User: The target is a PilZ domain-containing protein from Alphaproteobacteria, with this sequence: MVSEGVRTVLSSMRKHNRRTMVQPAVLGIGSFDFECTAYDVSLGGIRIKADLPVERNASVYVQMRHRLRQNAKVVWAADGFMGLRFIDPPEKVKMGLGSLSNGLN

The starting binder is this nanobody: QWQLVESGGGLVQAGGSLRLSCTASGFTFSELMLGWYRQTAGNEREWVAWIFFDGSTKYADSVKGRFTISRDNAKNTVYLQMNSLKPEDTAVYYCAAAARDEVTGIRRMYWGQGTPVTVSS

Structure prediction before any mutation:
Amino acid sequence: MVSEGVRTVLSSMRKHNRRTMVQPAVLGIGSFDFECTAYDVSLGGIRIKADLPVERNASVYVQMRHRLRQNAKVVWAADGFMGLRFIDPPEKVKMGLGSLSNGLN
Amino acid sequence: QWQLVESGGGLVQAGGSLRLSCTASGFTFSELMLGWYRQTAGNEREWVAWIFFDGSTKYADSVKGRFTISRDNAKNTVYLQMNSLKPEDTAVYYCAAAARDEVTGIRRMYWGQGTPVTVSS
Repeated sequence: MVSEGVRTVLSSMRKHNRRTMVQPAVLGIGSFDFECTAYDVSLGGIRIKADLPVERNASVYVQMRHRLRQNAKVVWAADGFMGLRFIDPPEKVKMGLGSLSNGLN
Repeated sequence: QWQLVESGGGLVQAGGSLRLSCTASGFTFSELMLGWYRQTAGNEREWVAWIFFDGSTKYADSVKGRFTISRDNAKNTVYLQMNSLKPEDTAVYYCAAAARDEVTGIRRMYWGQGTPVTVSS
């Protein structure tokens, strides 16, 4: 059942503007890290493709290239995609995204 | 060179059972995370079950209580016991392994060739 919490987080992610791209990334779940692909990013979240079993509200990290790891929560997963909400402050998110954060607010 | 070889698929009547096997070579098996996925024509692969190297398991809601994933590290084999089969379980079943890349330390997904399962009413 899609919860009211999922809808609220998706609405919050829509408050930030987004950048669409296709870039390799690393998804960390527990002590494990996996290759994945990032598709959309904002200062509030990121959409990735990773064909992995995840639970909603799981704590994960995303790392782009060799930049700072960004802590996040899984907010939805469908069709091999995951929507992640960043839990780090925007300043740290900008450091992790690098130039991808240019023009994001 | 690595291999993932599935076996045990076939035709079975609704309500029946099948056991799928996947034998892995070219990996350090005890360090693998292993899973089963399935795919019907025209659709993306669907996750079914996953087993971690510590033996813990996870299942898709559609198969909980009916399917059991297990591993035998001595035989380098992962199994999927499928009970109470339904026509909607008809698919090609793929073995999957997440293995650490020795250079980067990051896990990659590796896939078998698939074994077809048909559940007739």

How does it sit on the target?

Expert: The prediction cannot place it with any confidence. All the structures and outcomes here are computed rather than measured, so real binding may differ. Numbering runs sequentially along each chain and follows no antibody scheme. Each round mutates the working design, meaning the best nanobody so far.

User: What does F52Y do in CDR2?

Expert: It is expected to help, and it enters the working design. Tyrosine keeps the aromatic ring and adds a hydroxyl, but Y52 makes no consistent contact with the target at this stage, so the contacts leave the gain unexplained.

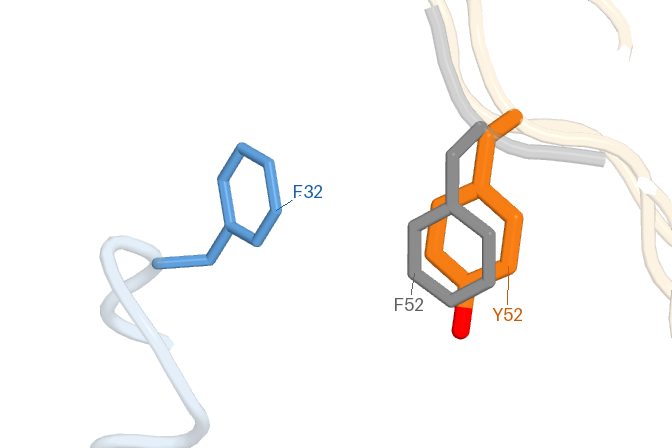
F52Y is shown with target F32, with the old side chain in gray, the new one in orange and the target in blue. Here and below, any dashes link polar atoms that lie close in one sampled model; a bond that most other predictions lack is treated as absent in the text.

User: And I106M, in CDR3?

Expert: That is expected to hurt badly. I106 rests against target V26, D33, F34 and E35, whereas the methionine variant has no reliable placement. Both side chains are hydrophobic, so the compact, branched shape of isoleucine may be what suits this patch. I106 stays.

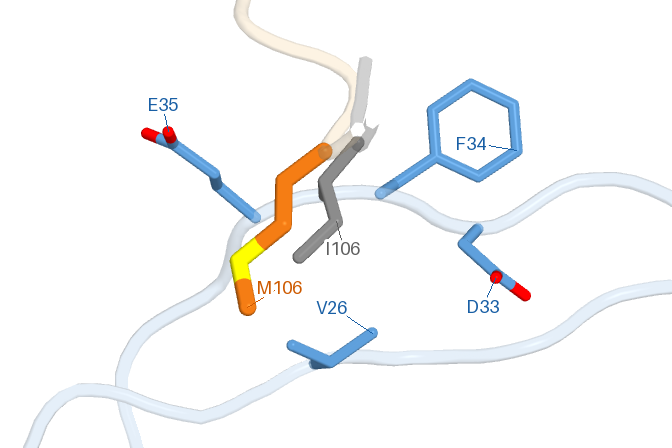
I106M is overlaid on the earlier design's pose, beside target V26, D33, F34 and E35.

User: What about M33L in CDR1 together with R100K in CDR3?

Expert: The pair is expected to help, and both carry forward. Leucine lies against target F32 and F34 as methionine does, perhaps fitting those rings with less flexibility. Neither arginine nor lysine at binder position 100 keeps a steady target contact. Elsewhere, a close approach between two negative charges, binder D101 and target E35, disappears. That could contribute, but neither mutation can take the credit alone.

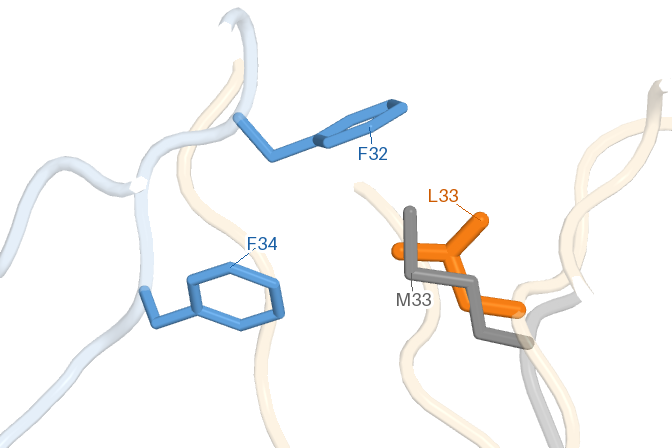
M33L is shown with target F32 and F34.

User: How do F53D in CDR2 and M109I in CDR3 fare?

Expert: Together they are expected to help, so the working design takes both. Binder F53 leans on target F32, which the smaller aspartate only grazes. Position 109 goes the other way: methionine just brushes target D51 and L52, while isoleucine settles against them. The closer packing is a possible reason, though this round does not separate the two mutations.

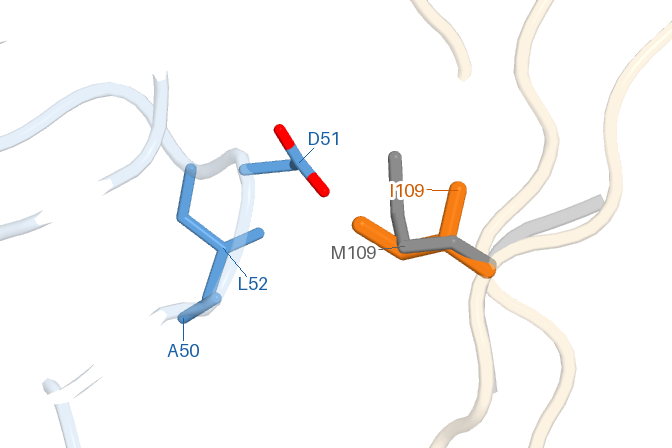
M109I appears beside target A50, D51 and L52.

User: What happens with R108N in CDR3?

Expert: It is expected to hurt a great deal, and R108 is kept. The arginine lies against target E35 and forms a salt bridge with it. Asparagine is shorter and neutral, and the prediction no longer settles on a pose, plausibly because that charge pair is gone.

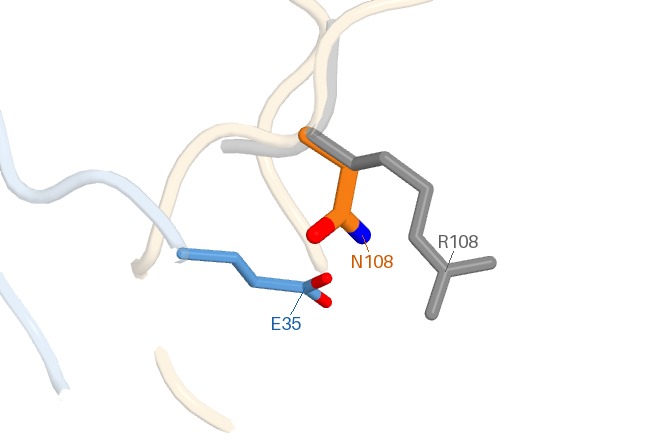
R108N is overlaid on the earlier design's pose, next to target E35.

User: Suppose CDR3 takes both I106E and R107F.

Expert: This combination is expected to hurt severely and is dropped. In the working design, I106 covers the patch around target V26 and F34. R107 lies on target F32 and F34, and its backbone hydrogen-bonds to the backbone of target D33 and E35, as neighboring strands do. The variant cannot be placed confidently. A glutamate near those two acidic residues may be repelled, but the phenylalanine could also be at fault.

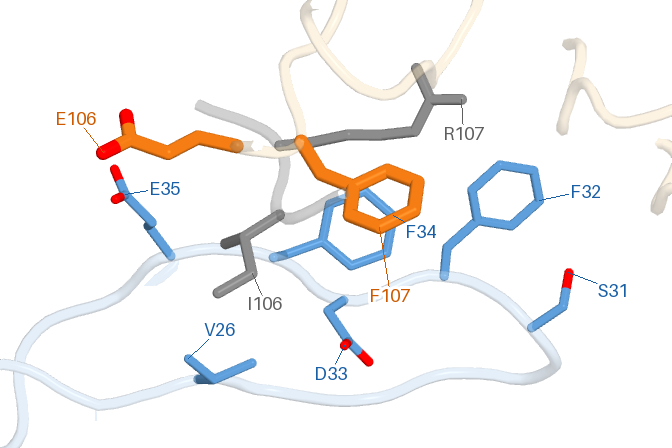
I106E and R107F are drawn with target V26, S31, F32, D33, F34 and E35.

User: What about L33V in CDR1 with W50L in CDR2?

Expert: These are expected to hurt greatly, so neither is kept. Binder L33 meets target F32 and F34, and binder W50 rests on target P53, a ring that aromatic faces generally suit. With both side chains made smaller, the pose becomes uncertain. Lost hydrophobic coverage at either site could explain it.

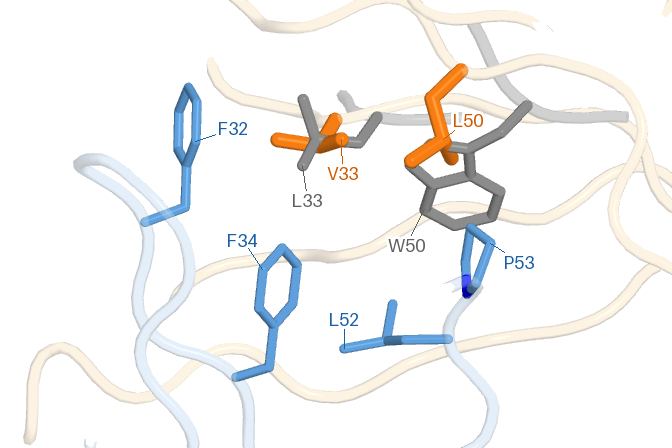
L33V and W50L appear with target F32, F34, L52 and P53.

User: And I106V with R108D?

Expert: The two are expected to hurt heavily, and the working design stands. Valine trims a carbon from the side chain that fits against the target's strands, while aspartate puts a negative charge where arginine pairs with target E35. No dependable pose remains. Given R108N, the charge reversal may be enough, which leaves valine's own effect unknown.

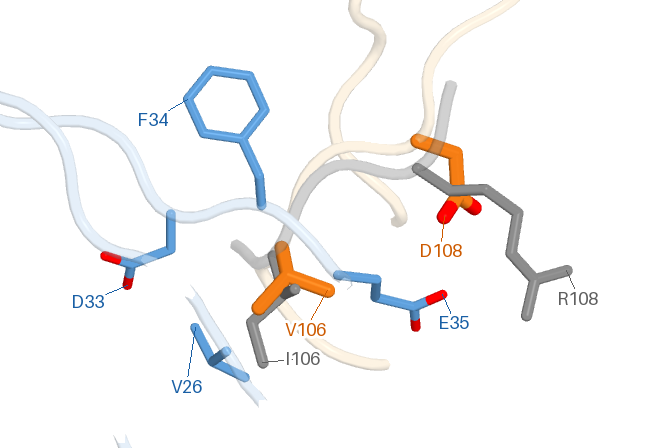
I106V and R108D are shown beside target V26, D33, F34 and E35.

User: How does I106W do?

Expert: Tryptophan here is expected to hurt a lot. It keeps isoleucine's contacts with target V26 and E35 but loses those with D33 and F34, and binder D101 again comes close to the like charge of target E35. The ring may be too bulky for the loop to seat as before. Isoleucine remains.

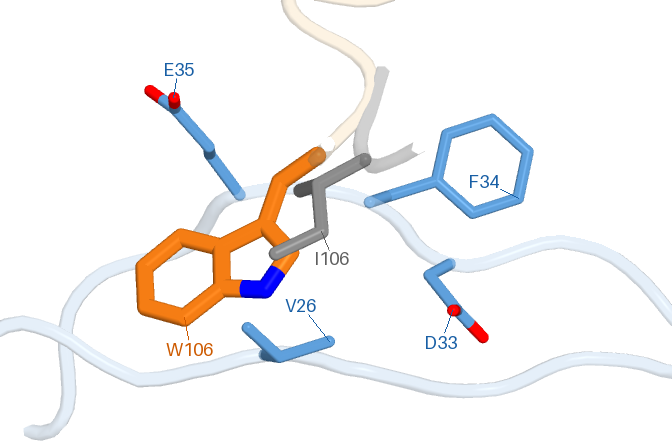
I106W is drawn among target V26, D33, F34 and E35.

User: What does R107Y do?

Expert: It is expected to hurt, so arginine stays. Tyrosine preserves both the packing against target F32 and F34 and the backbone hydrogen bonds to target D33 and E35, so the contacts do not account for the loss.

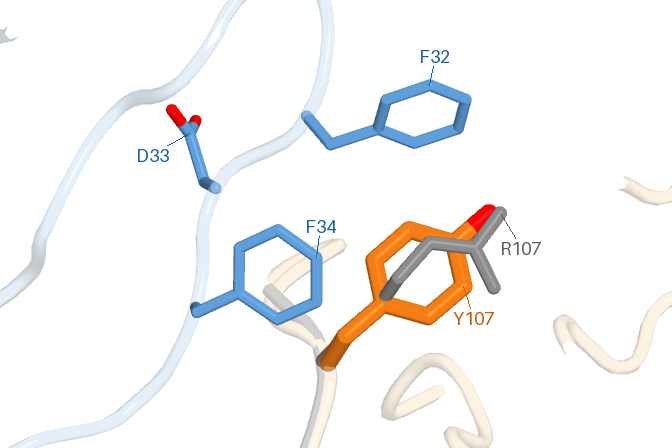
R107Y is shown with target F32, D33 and F34.

User: And A98S, near the start of CDR3?

Expert: This mutation is expected to hurt and is left out. Alanine and serine both just skim target F34. A polar hydroxyl may be less suited to the edge of an aromatic patch, although no contact changes to show it.

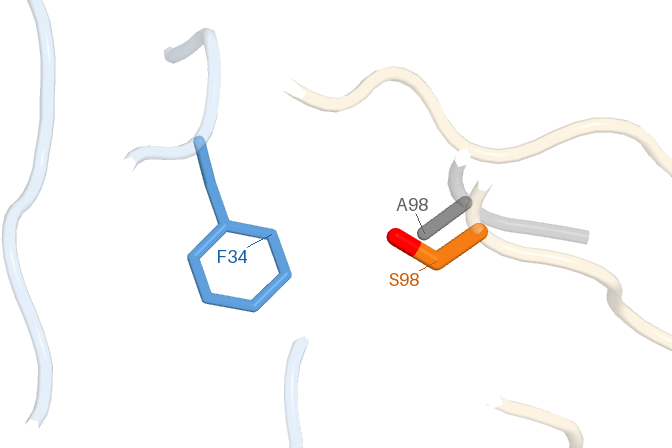
A98S appears next to target F34.

User: What if R107Y comes with I109M?

Expert: The pair is expected to make little difference, and the working design is unchanged. Y107 retains the backbone bonds and the contacts with target F32 and F34, adding packing against target D33. M109 has a looser hold than isoleucine on target D51 and L52. Why this breaks even when R107Y alone does not is unclear, and it cautions against crediting I109 for the earlier gain.

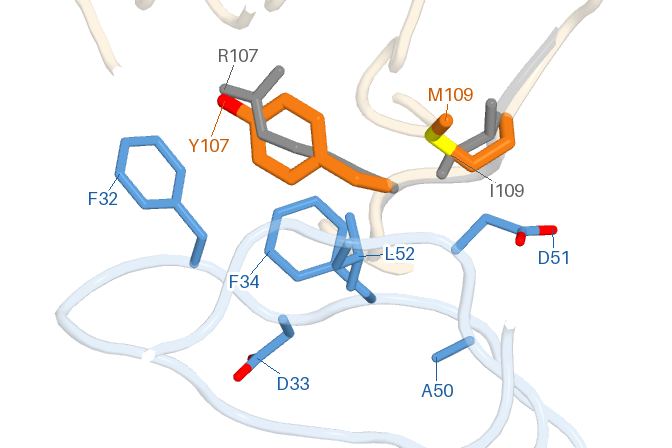
R107Y and I109M are drawn with target F32, D33, F34, A50, D51 and L52.

User: How about R108G?

Expert: Glycine is expected to hurt sharply, so R108 remains. With no side chain, it offers neither packing nor a salt bridge to target E35, and the nanobody's position becomes uncertain. Glycine may also loosen the loop, but loss of the long, positive side chain is what it shares with the asparagine and aspartate variants.

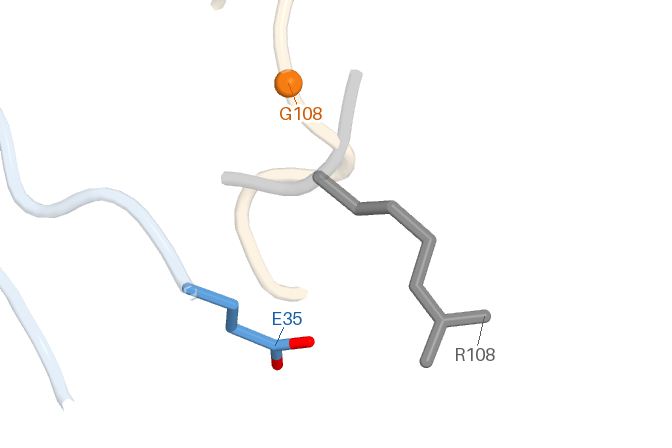
R108G is shown beside target E35.

User: What comes of L33M and Y52F, which restore two starting residues?

Expert: Going back is expected to hurt substantially, and both mutations are discarded. In the working design, L33 contacts target F32 and F34, and Y52 now also rests against target F32. The variant lacks a trustworthy pose. This agrees with the earlier rounds at these positions, without showing how much each reversal costs.

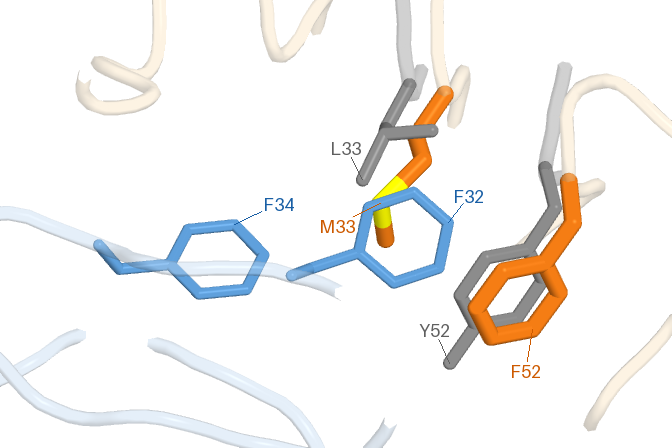
L33M and Y52F appear with target F32 and F34.

User: And L33E with W50V?

Expert: They are expected to hurt badly, so L33 and W50 stay. Glutamate brings a charge to where leucine meets target F32 and F34, and valine removes the broad ring that covers target P53. Either could be why the prediction loses confidence in the pose.

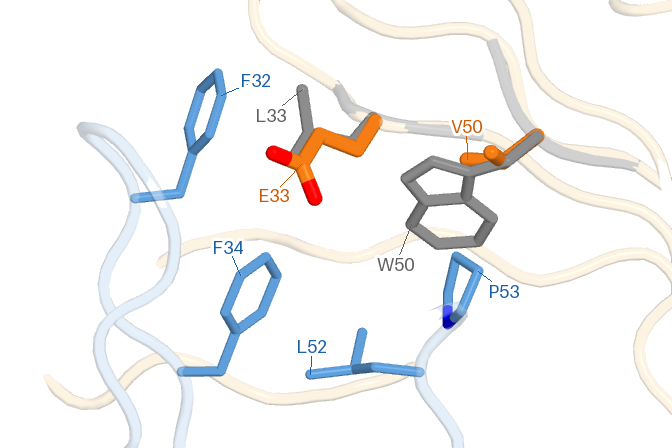
L33E and W50V are overlaid on the earlier design's pose, with target F32, F34, L52 and P53.

User: What does D101N do in CDR3?

Expert: It is expected to help, and it joins the working design. Neither residue holds a steady contact with the target, so any explanation is indirect. Asparagine keeps roughly the same shape without the negative charge. Since D101 approaches target E35 in some earlier variants, neutralizing it may ease repulsion from this acidic surface.

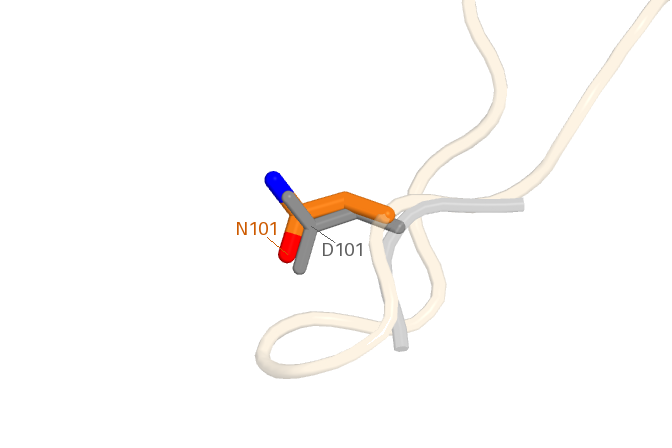
D101N is shown with no target residue near enough to draw.

User: How does D53W fare in CDR2?

Expert: It is expected to hurt severely, and aspartate is retained. Binder D53 makes only glancing contact with target F32, and with tryptophan the nanobody has no convincing placement. The large ring may crowd this part of the interface, even though the smaller phenylalanine can pack there.

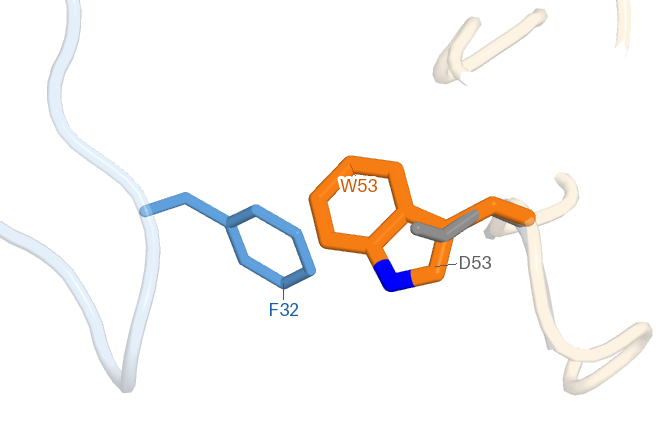
D53W is overlaid on the earlier design's pose, beside target F32.

User: What about L33V by itself?

Expert: Alone, it is expected to hurt greatly, so leucine stays. Leucine reaches both target F32 and F34, while the shorter valine reaches only F32. Reach therefore seems to matter as well as hydrophobicity, and L33V may have been enough to cause the loss in its round with W50L.

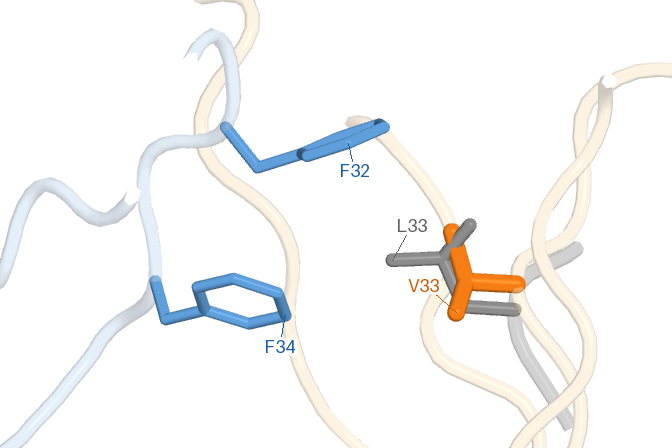
L33V is drawn with target F32 and F34.

User: Which design comes out best overall?

Expert: The one carrying M33L, F52Y, F53D, R100K, D101N and M109I. It is predicted to be far better than the start, with a confidently modelled interface. Its sequence is: QWQLVESGGGLVQAGGSLRLSCTASGFTFSELLLGWYRQTAGNEREWVAWIYDDGSTKYADSVKGRFTISRDNAKNTVYLQMNSLKPEDTAVYYCAAAAKNEVTGIRRIYWGQGTPVTVSS

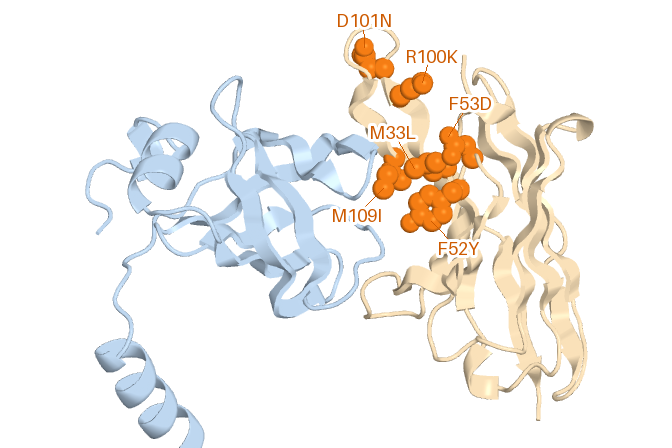
The whole final complex shows the target in pale blue and the binder in pale orange, with side chains that differ from the start as orange spheres.

User: So what does this target want from a binder?

Expert: The predictions favor a CDR3 that pairs its backbone with the target strand from F32 to E35. On the binder, that goes with a branched, hydrophobic isoleucine at 106, an arginine at 107 lying across the two target phenylalanines, and an arginine at 108 bridging to target E35. Binder L33 is long enough to reach both rings, and binder Y52 adds contact with target F32.

A second patch lies on the target's loops. Binder W47 and W50 bring aromatic faces to target P53, and binder I109 meets target D51 and L52, although methionine is tolerated alongside Y107. From the framework, W111 rests on target D51, Y37 hydrogen-bonds to that residue's backbone, and E44 touches target D79. No round tests the framework positions, and W50 changes only in pairs.

The predictions disfavor a shorter or charged side chain at binder position 33, methionine or tryptophan at 106, tryptophan at 53, serine at 98 and loss of the arginine at 108. They also suggest keeping negative charge in CDR3 away from target E35.